# Mutations in a minibinder against a DUF1840 protein

The binder covers a largely hydrophobic surface of a DUF1840 domain-containing protein from Thaumasiovibrio, where a strand and its flanking loops lie beside a helix, with glutamates around the rim.

Target sequence: MITFKTKNHANVMMFNAVAHELMELMGVRQIVPGIIEQEDVEQVLHTLQKAVQALPTEHDYEYYEYEEEHLEEQQEPPISLKLRAIPLIELLTSARNNNRAVTWE

The 73-residue starting binder: SRRIRAIKSYIRSMVEYPVELIRRISSEEEKKKLEDDFKENISLIIRHFTDDPEIVAELENYLESLFQEFKSQ

Binder helix 1 lies against target M1, M13, F15, I79 and R84 and forms salt bridges with target E62 and E76. Helix 2 hydrogen-bonds to the backbone of target N11, touches the adjoining strand and covers target L83, I86, P87 and E90.

All structures and outcomes here are computed rather than measured, so every statement about binding is a prediction from a modeled interface. Each step makes one binder mutation in the template, the best design up to that point, and is compared with it.

## Step 1: S13A

S13A in helix 1 is strongly disfavored by the calculation. The serine grazes target F15, whereas the alanine grazes target E76 in a shifted pose. Binder R2 gains a salt bridge to target E68, but binder R3 and M14 lose contact with target E58 and M1, respectively. The cost may come from this rearrangement more than from the serine's own slight contact.

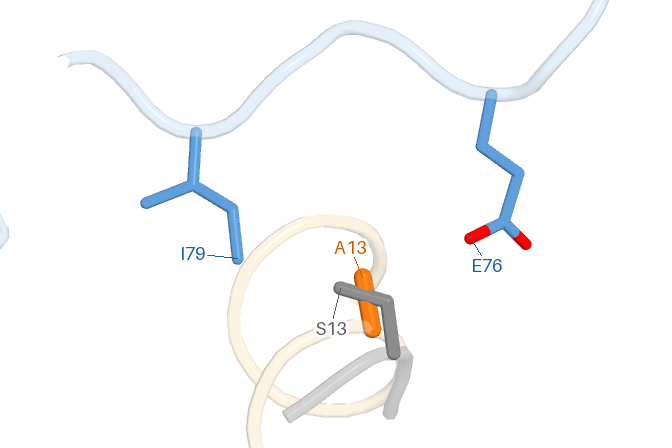
S13A near target E76 and I79, with the old binder laid onto the new pose, the old side chain in gray, the new in orange and target residues in blue. Here and below, any dashes link polar atoms that lie close in one sampled model; the text counts only contacts that most of the models share.

## Step 2: Y17V

Y17V in helix 1 leaves predicted binding about the same and is not kept. Tyrosine rests against target M1 and M13, and valine against target M1 and F15, while binder M14 loses target M1. A smaller nonpolar side chain appears adequate for this hydrophobic patch.

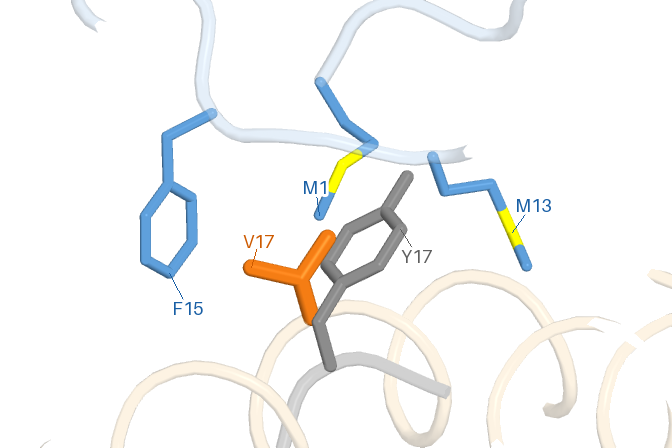
Y17V with target M1, M13 and F15.

## Step 3: I4M

With I4M in helix 1, predicted affinity decreases sharply. Neither side chain touches the target consistently, so direct contacts do not explain the result. The binder moves, gaining contacts with target A10, F15 and P87, while binder R3, I7 and Y10 part from target E58, I79 and R84, respectively.

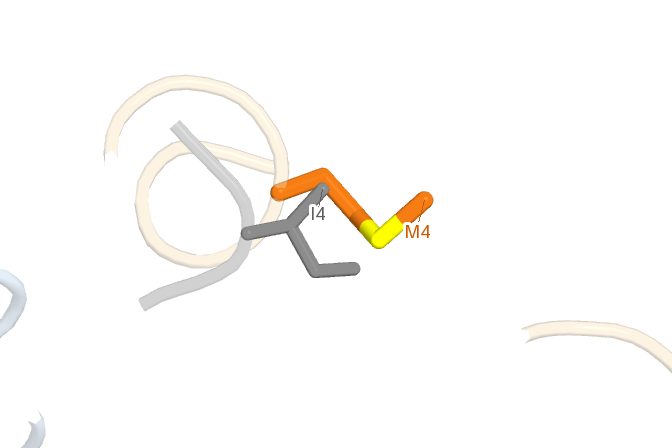
I4M, with the old binder laid onto the new pose and no target residue near enough to draw.

## Step 4: L44R

L44R in helix 2 comes out behind in the prediction. Arginine keeps leucine's contact with target E90 and adds a salt bridge to it. Binder N41 gains a hydrogen bond to the target M13 backbone, and binder M14 loses target M1. A charge pair competing with water may not repay the loss of a hydrophobic side chain.

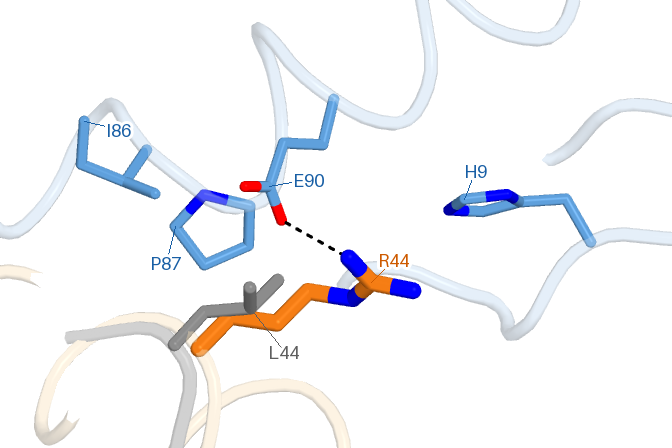
L44R among target H9, I86, P87 and E90.

## Step 5: D37W

D37W in helix 2 is expected to hurt greatly. Aspartate sits against target A10 and N11 and hydrogen-bonds to the latter's backbone. The tryptophan variant cannot be placed reliably, so its contacts are unknown. Losing that bond and crowding the loop are plausible causes.

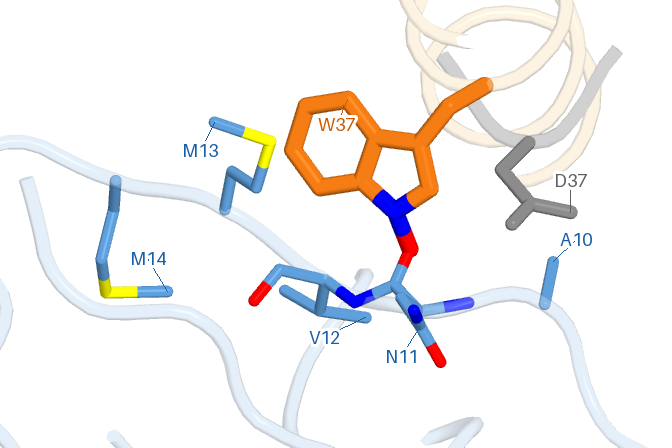
D37W beside target A10, N11, V12, M13 and M14.

## Step 6: F38T

Predicted binding is stronger with F38T in helix 2, and this variant becomes the template. Phenylalanine lies against target M13, whereas threonine makes no lasting target contact. Elsewhere, binder R2 gains a salt bridge to target E68 and binder S13 settles against target F15. Removing the bulky ring may let helix 1 seat better.

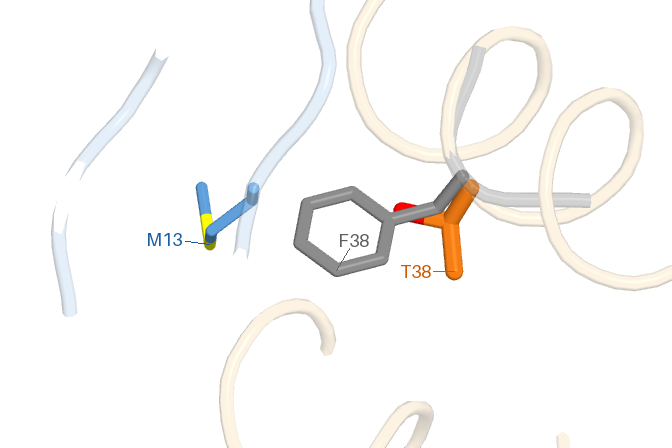
F38T with target M13.

## Step 7: Y10F

Y10F in helix 1 makes little difference to the prediction, and the template stands. Both rings contact target I79 and R84, although binder R3 no longer rests against target E58. The tyrosine hydroxyl appears dispensable.

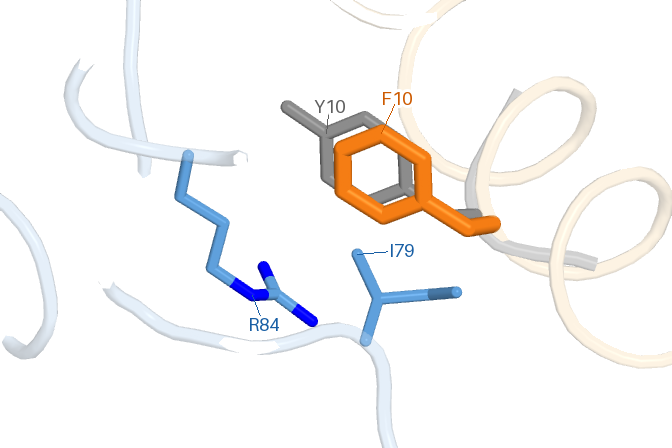
Y10F next to target I79 and R84.

## Step 8: Y17A

Y17A comes out far behind in the prediction. Alanine touches target M1 and F15 in place of tyrosine's M1 and M13, and the binder changes position. Its R3, R5 and I7 lose target E58, E76 and I79, respectively, while new contacts form with target F15, L83 and R84. Valine reached the same partners as alanine without penalty in step 2, so the displacement of helix 1 is the likelier cause.

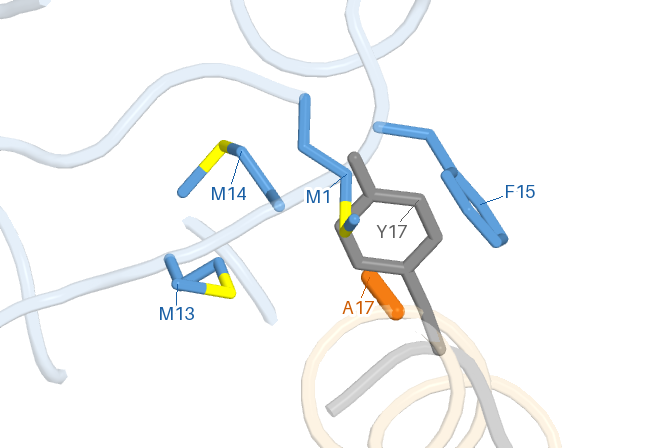
Y17A with target M1, M13, M14 and F15, the old binder laid onto the new pose.

## Step 9: E54N

Predicted affinity is essentially unchanged by E54N, which is not carried forward. The position lies in helix 3, and neither residue makes a persistent contact with the target, so its charge seems to matter little.

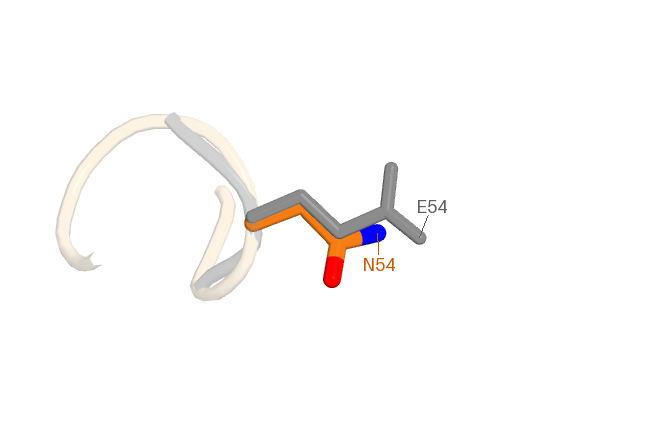
E54N, with no target residue close enough to show.

## Step 10: F49L

F49L in helix 2 is disfavored by the calculation. Leucine still meets target L83, as phenylalanine does, but the pose changes. Binder P18 and L34 gain contact with target M13, while binder R2 and R5 lose their salt bridges and R3 leaves target E58. The larger ring may help set the binder's orientation.

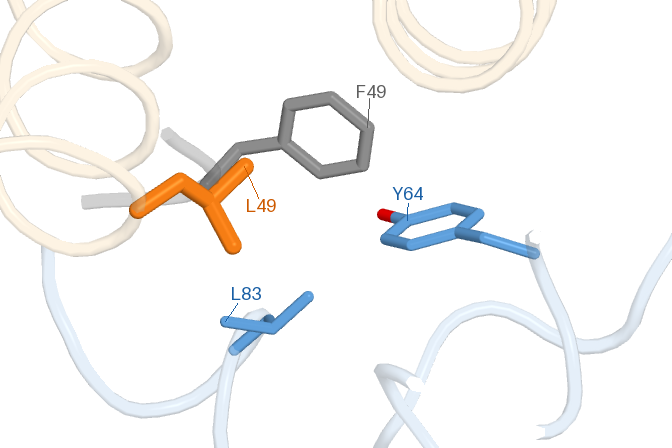
F49L near target Y64 and L83.

## Step 11: P18V

P18V in helix 1 comes out ahead in the prediction and joins F38T in the template. Proline and valine both only brush target M13, so the contacts do not explain the gain. Proline lacks the backbone NH used in helical hydrogen bonding, and replacing it may make helix 1 more regular.

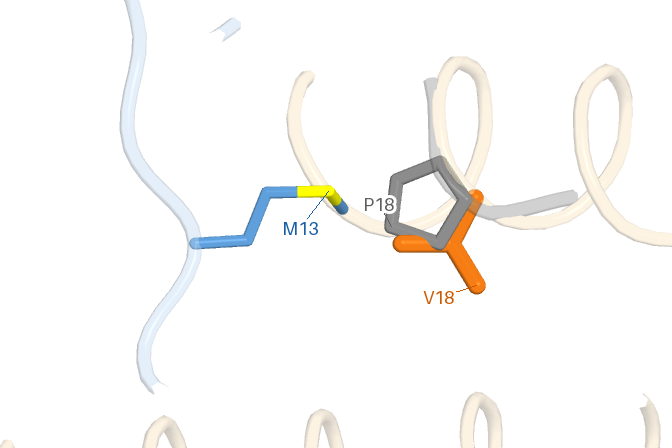
P18V beside target M13.

## Step 12: Y10R

Predicted binding is much weaker with Y10R. Arginine retains tyrosine's contact with target I79 and adds target P78, but brings a positive charge close to target R84. Binder S13 loses target F15, and binder M14 loses target M1 and F15. Repulsion and loss of the aromatic ring may both contribute.

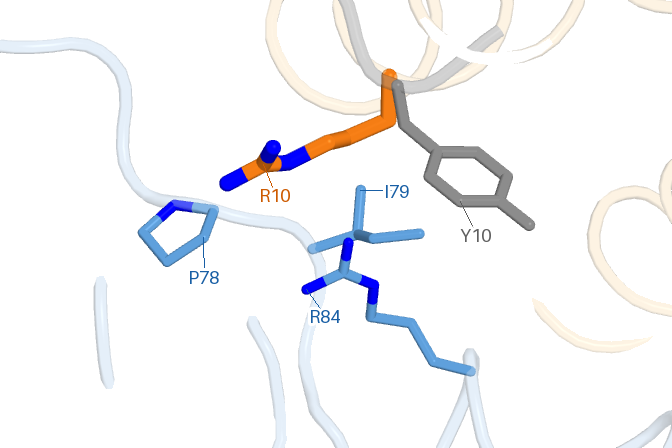
Y10R with target P78, I79 and R84.

## Step 13: Y17A

Y17A, now made in the template containing V18, is roughly neutral in the prediction and is not kept. Tyrosine and alanine both contact target M1 and F15, and binder L34 gains target M13. This template differs from that of step 8 only by P18V, which suggests that the pose depends less on a large residue at position 17 once the neighboring proline is replaced.

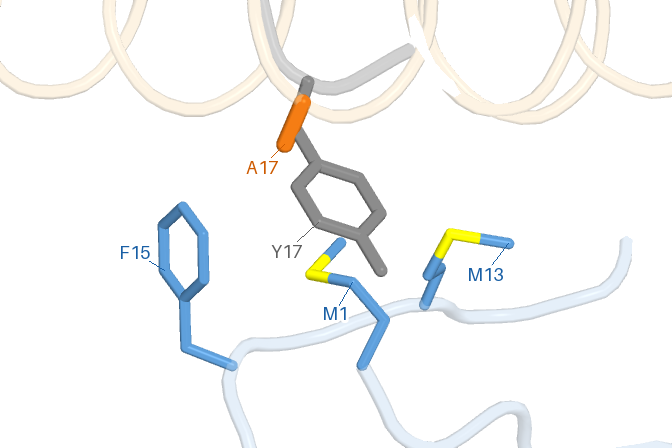
Y17A among target M1, M13 and F15.

## Step 14: Y10K

The calculation strongly disfavors Y10K. Lysine keeps the contact with target I79, but binder R3 loses its salt bridge to target E58, and binder S13 and M14 lose target F15 and M1, respectively. New helix 2 contacts with target A10, V12 and M13 do not appear to compensate. Together with steps 7 and 12, this suggests that the site near target R84 suits a neutral ring better than a flexible cation.

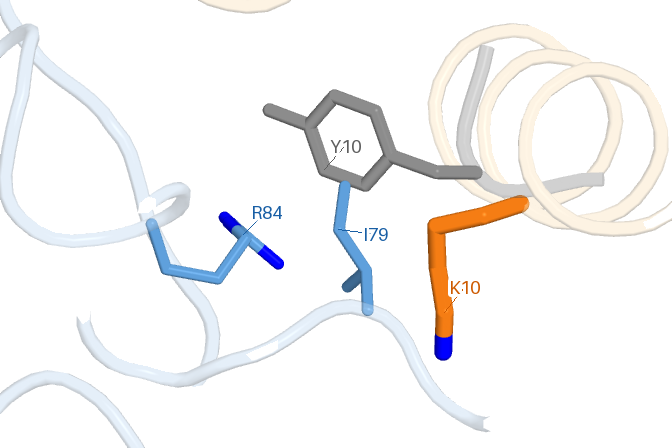
Y10K alongside target I79 and R84.

## Step 15: N41E

N41E in helix 2 comes out about level in the prediction, so asparagine stays. The hydrogen bond moves from the backbone of target N11 to that of target M13, and glutamate touches target V12 as well as P87. Binder L44 gains target P87, while binder M14 loses target M1 and F15 and binder D37 no longer rests against target N11. These changes may offset one another.

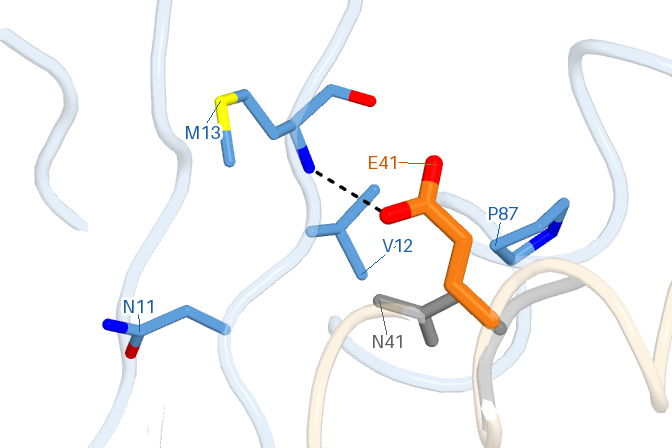
N41E with target N11, V12, M13 and P87.

## Step 16: L21V

L21V in helix 1 is expected neither to help nor to hurt, and the template is unchanged. Leucine reaches target M13, but the shorter valine has no stable contact. This interaction seems to contribute little.

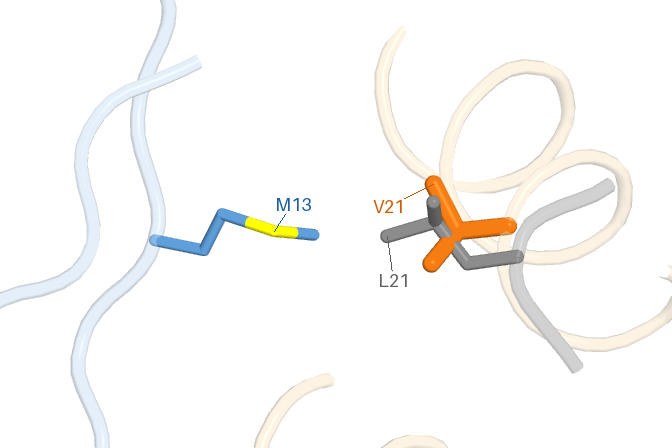
L21V near target M13.

## Step 17: R3L

Predicted affinity holds about steady with R3L in helix 1, which is not adopted. The salt bridge to target E58 gives way to simple packing against the same residue, and binder N41 gains target V12. The charge pair appears replaceable.

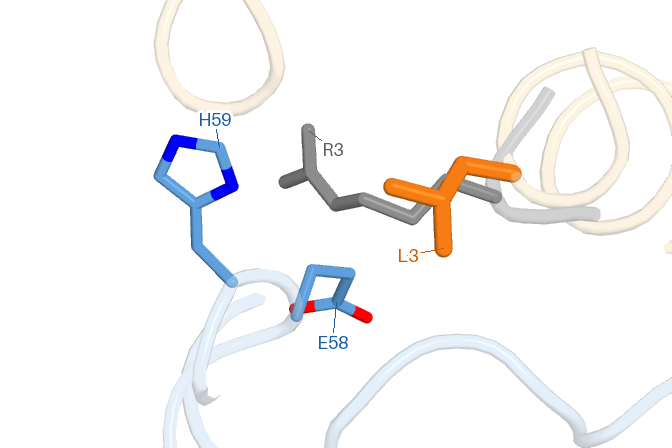
R3L beside target E58 and H59.

## Step 18: R3Y

R3Y gives about the same predicted binding as the template and is not kept. In place of the salt bridge, tyrosine lies against target E58 and hydrogen-bonds to its backbone, and binder N41 again gains target V12. This target loop seems to accept charged, aliphatic and aromatic partners.

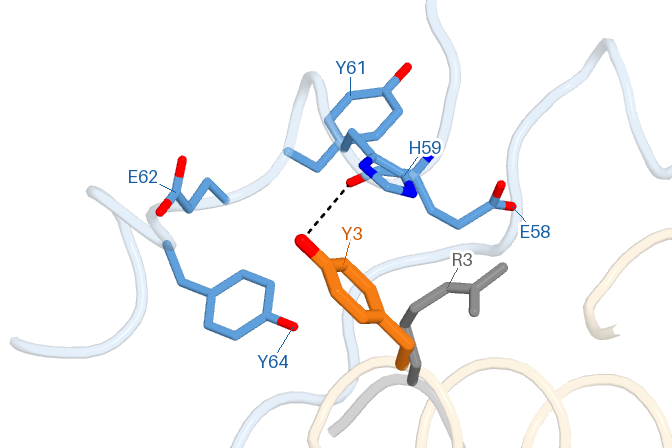
R3Y with target E58, H59, Y61, E62 and Y64.

## The final design and what the target wants

The best design carries F38T and P18V. It comes out far ahead of the start in the prediction, and its interface is modeled with confidence.

Final sequence: SRRIRAIKSYIRSMVEYVVELIRRISSEEEKKKLEDDTKENISLIIRHFTDDPEIVAELENYLESLFQEFKSQ

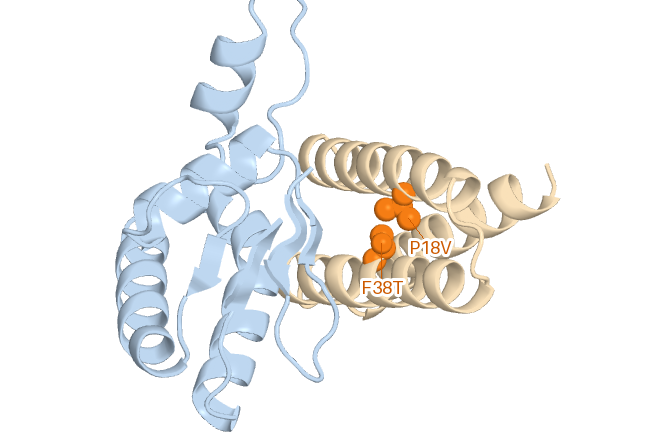
The whole final complex, with the target in pale blue, the binder in pale orange and the side chains changed by F38T and P18V as orange spheres.

The predictions favor two helices that cover the target's hydrophobic surface and hydrogen-bond to its backbone. On binder helix 1, they favor an aromatic ring at position 10 against target I79, along with serine at 13 and isoleucine at 4 over the replacements tried. On helix 2, they favor aspartate at 37 by target N11, leucine at 44 by target I86 and E90, and phenylalanine at 49 on target L83. Either asparagine or glutamate can supply the backbone hydrogen bond from position 41. Binder I7, M14, I45 and H48 add further packing, but were never mutated.

Both predicted gains arise at binder positions that end with little direct contact: threonine in place of a bulky ring at 38, and valine in place of proline at 18. Positions 3, 21 and 54 tolerate the changes tried. Position 17 accepts valine in the starting design, but alanine only in the template with V18.

The calculation disfavors positive residues at binder positions 10 and 44, even when a salt bridge forms, as well as tryptophan at 37 and leucine at 49. It also disfavors every mutation tried that shifts the pose and loosens the first turns of helix 1 from the target.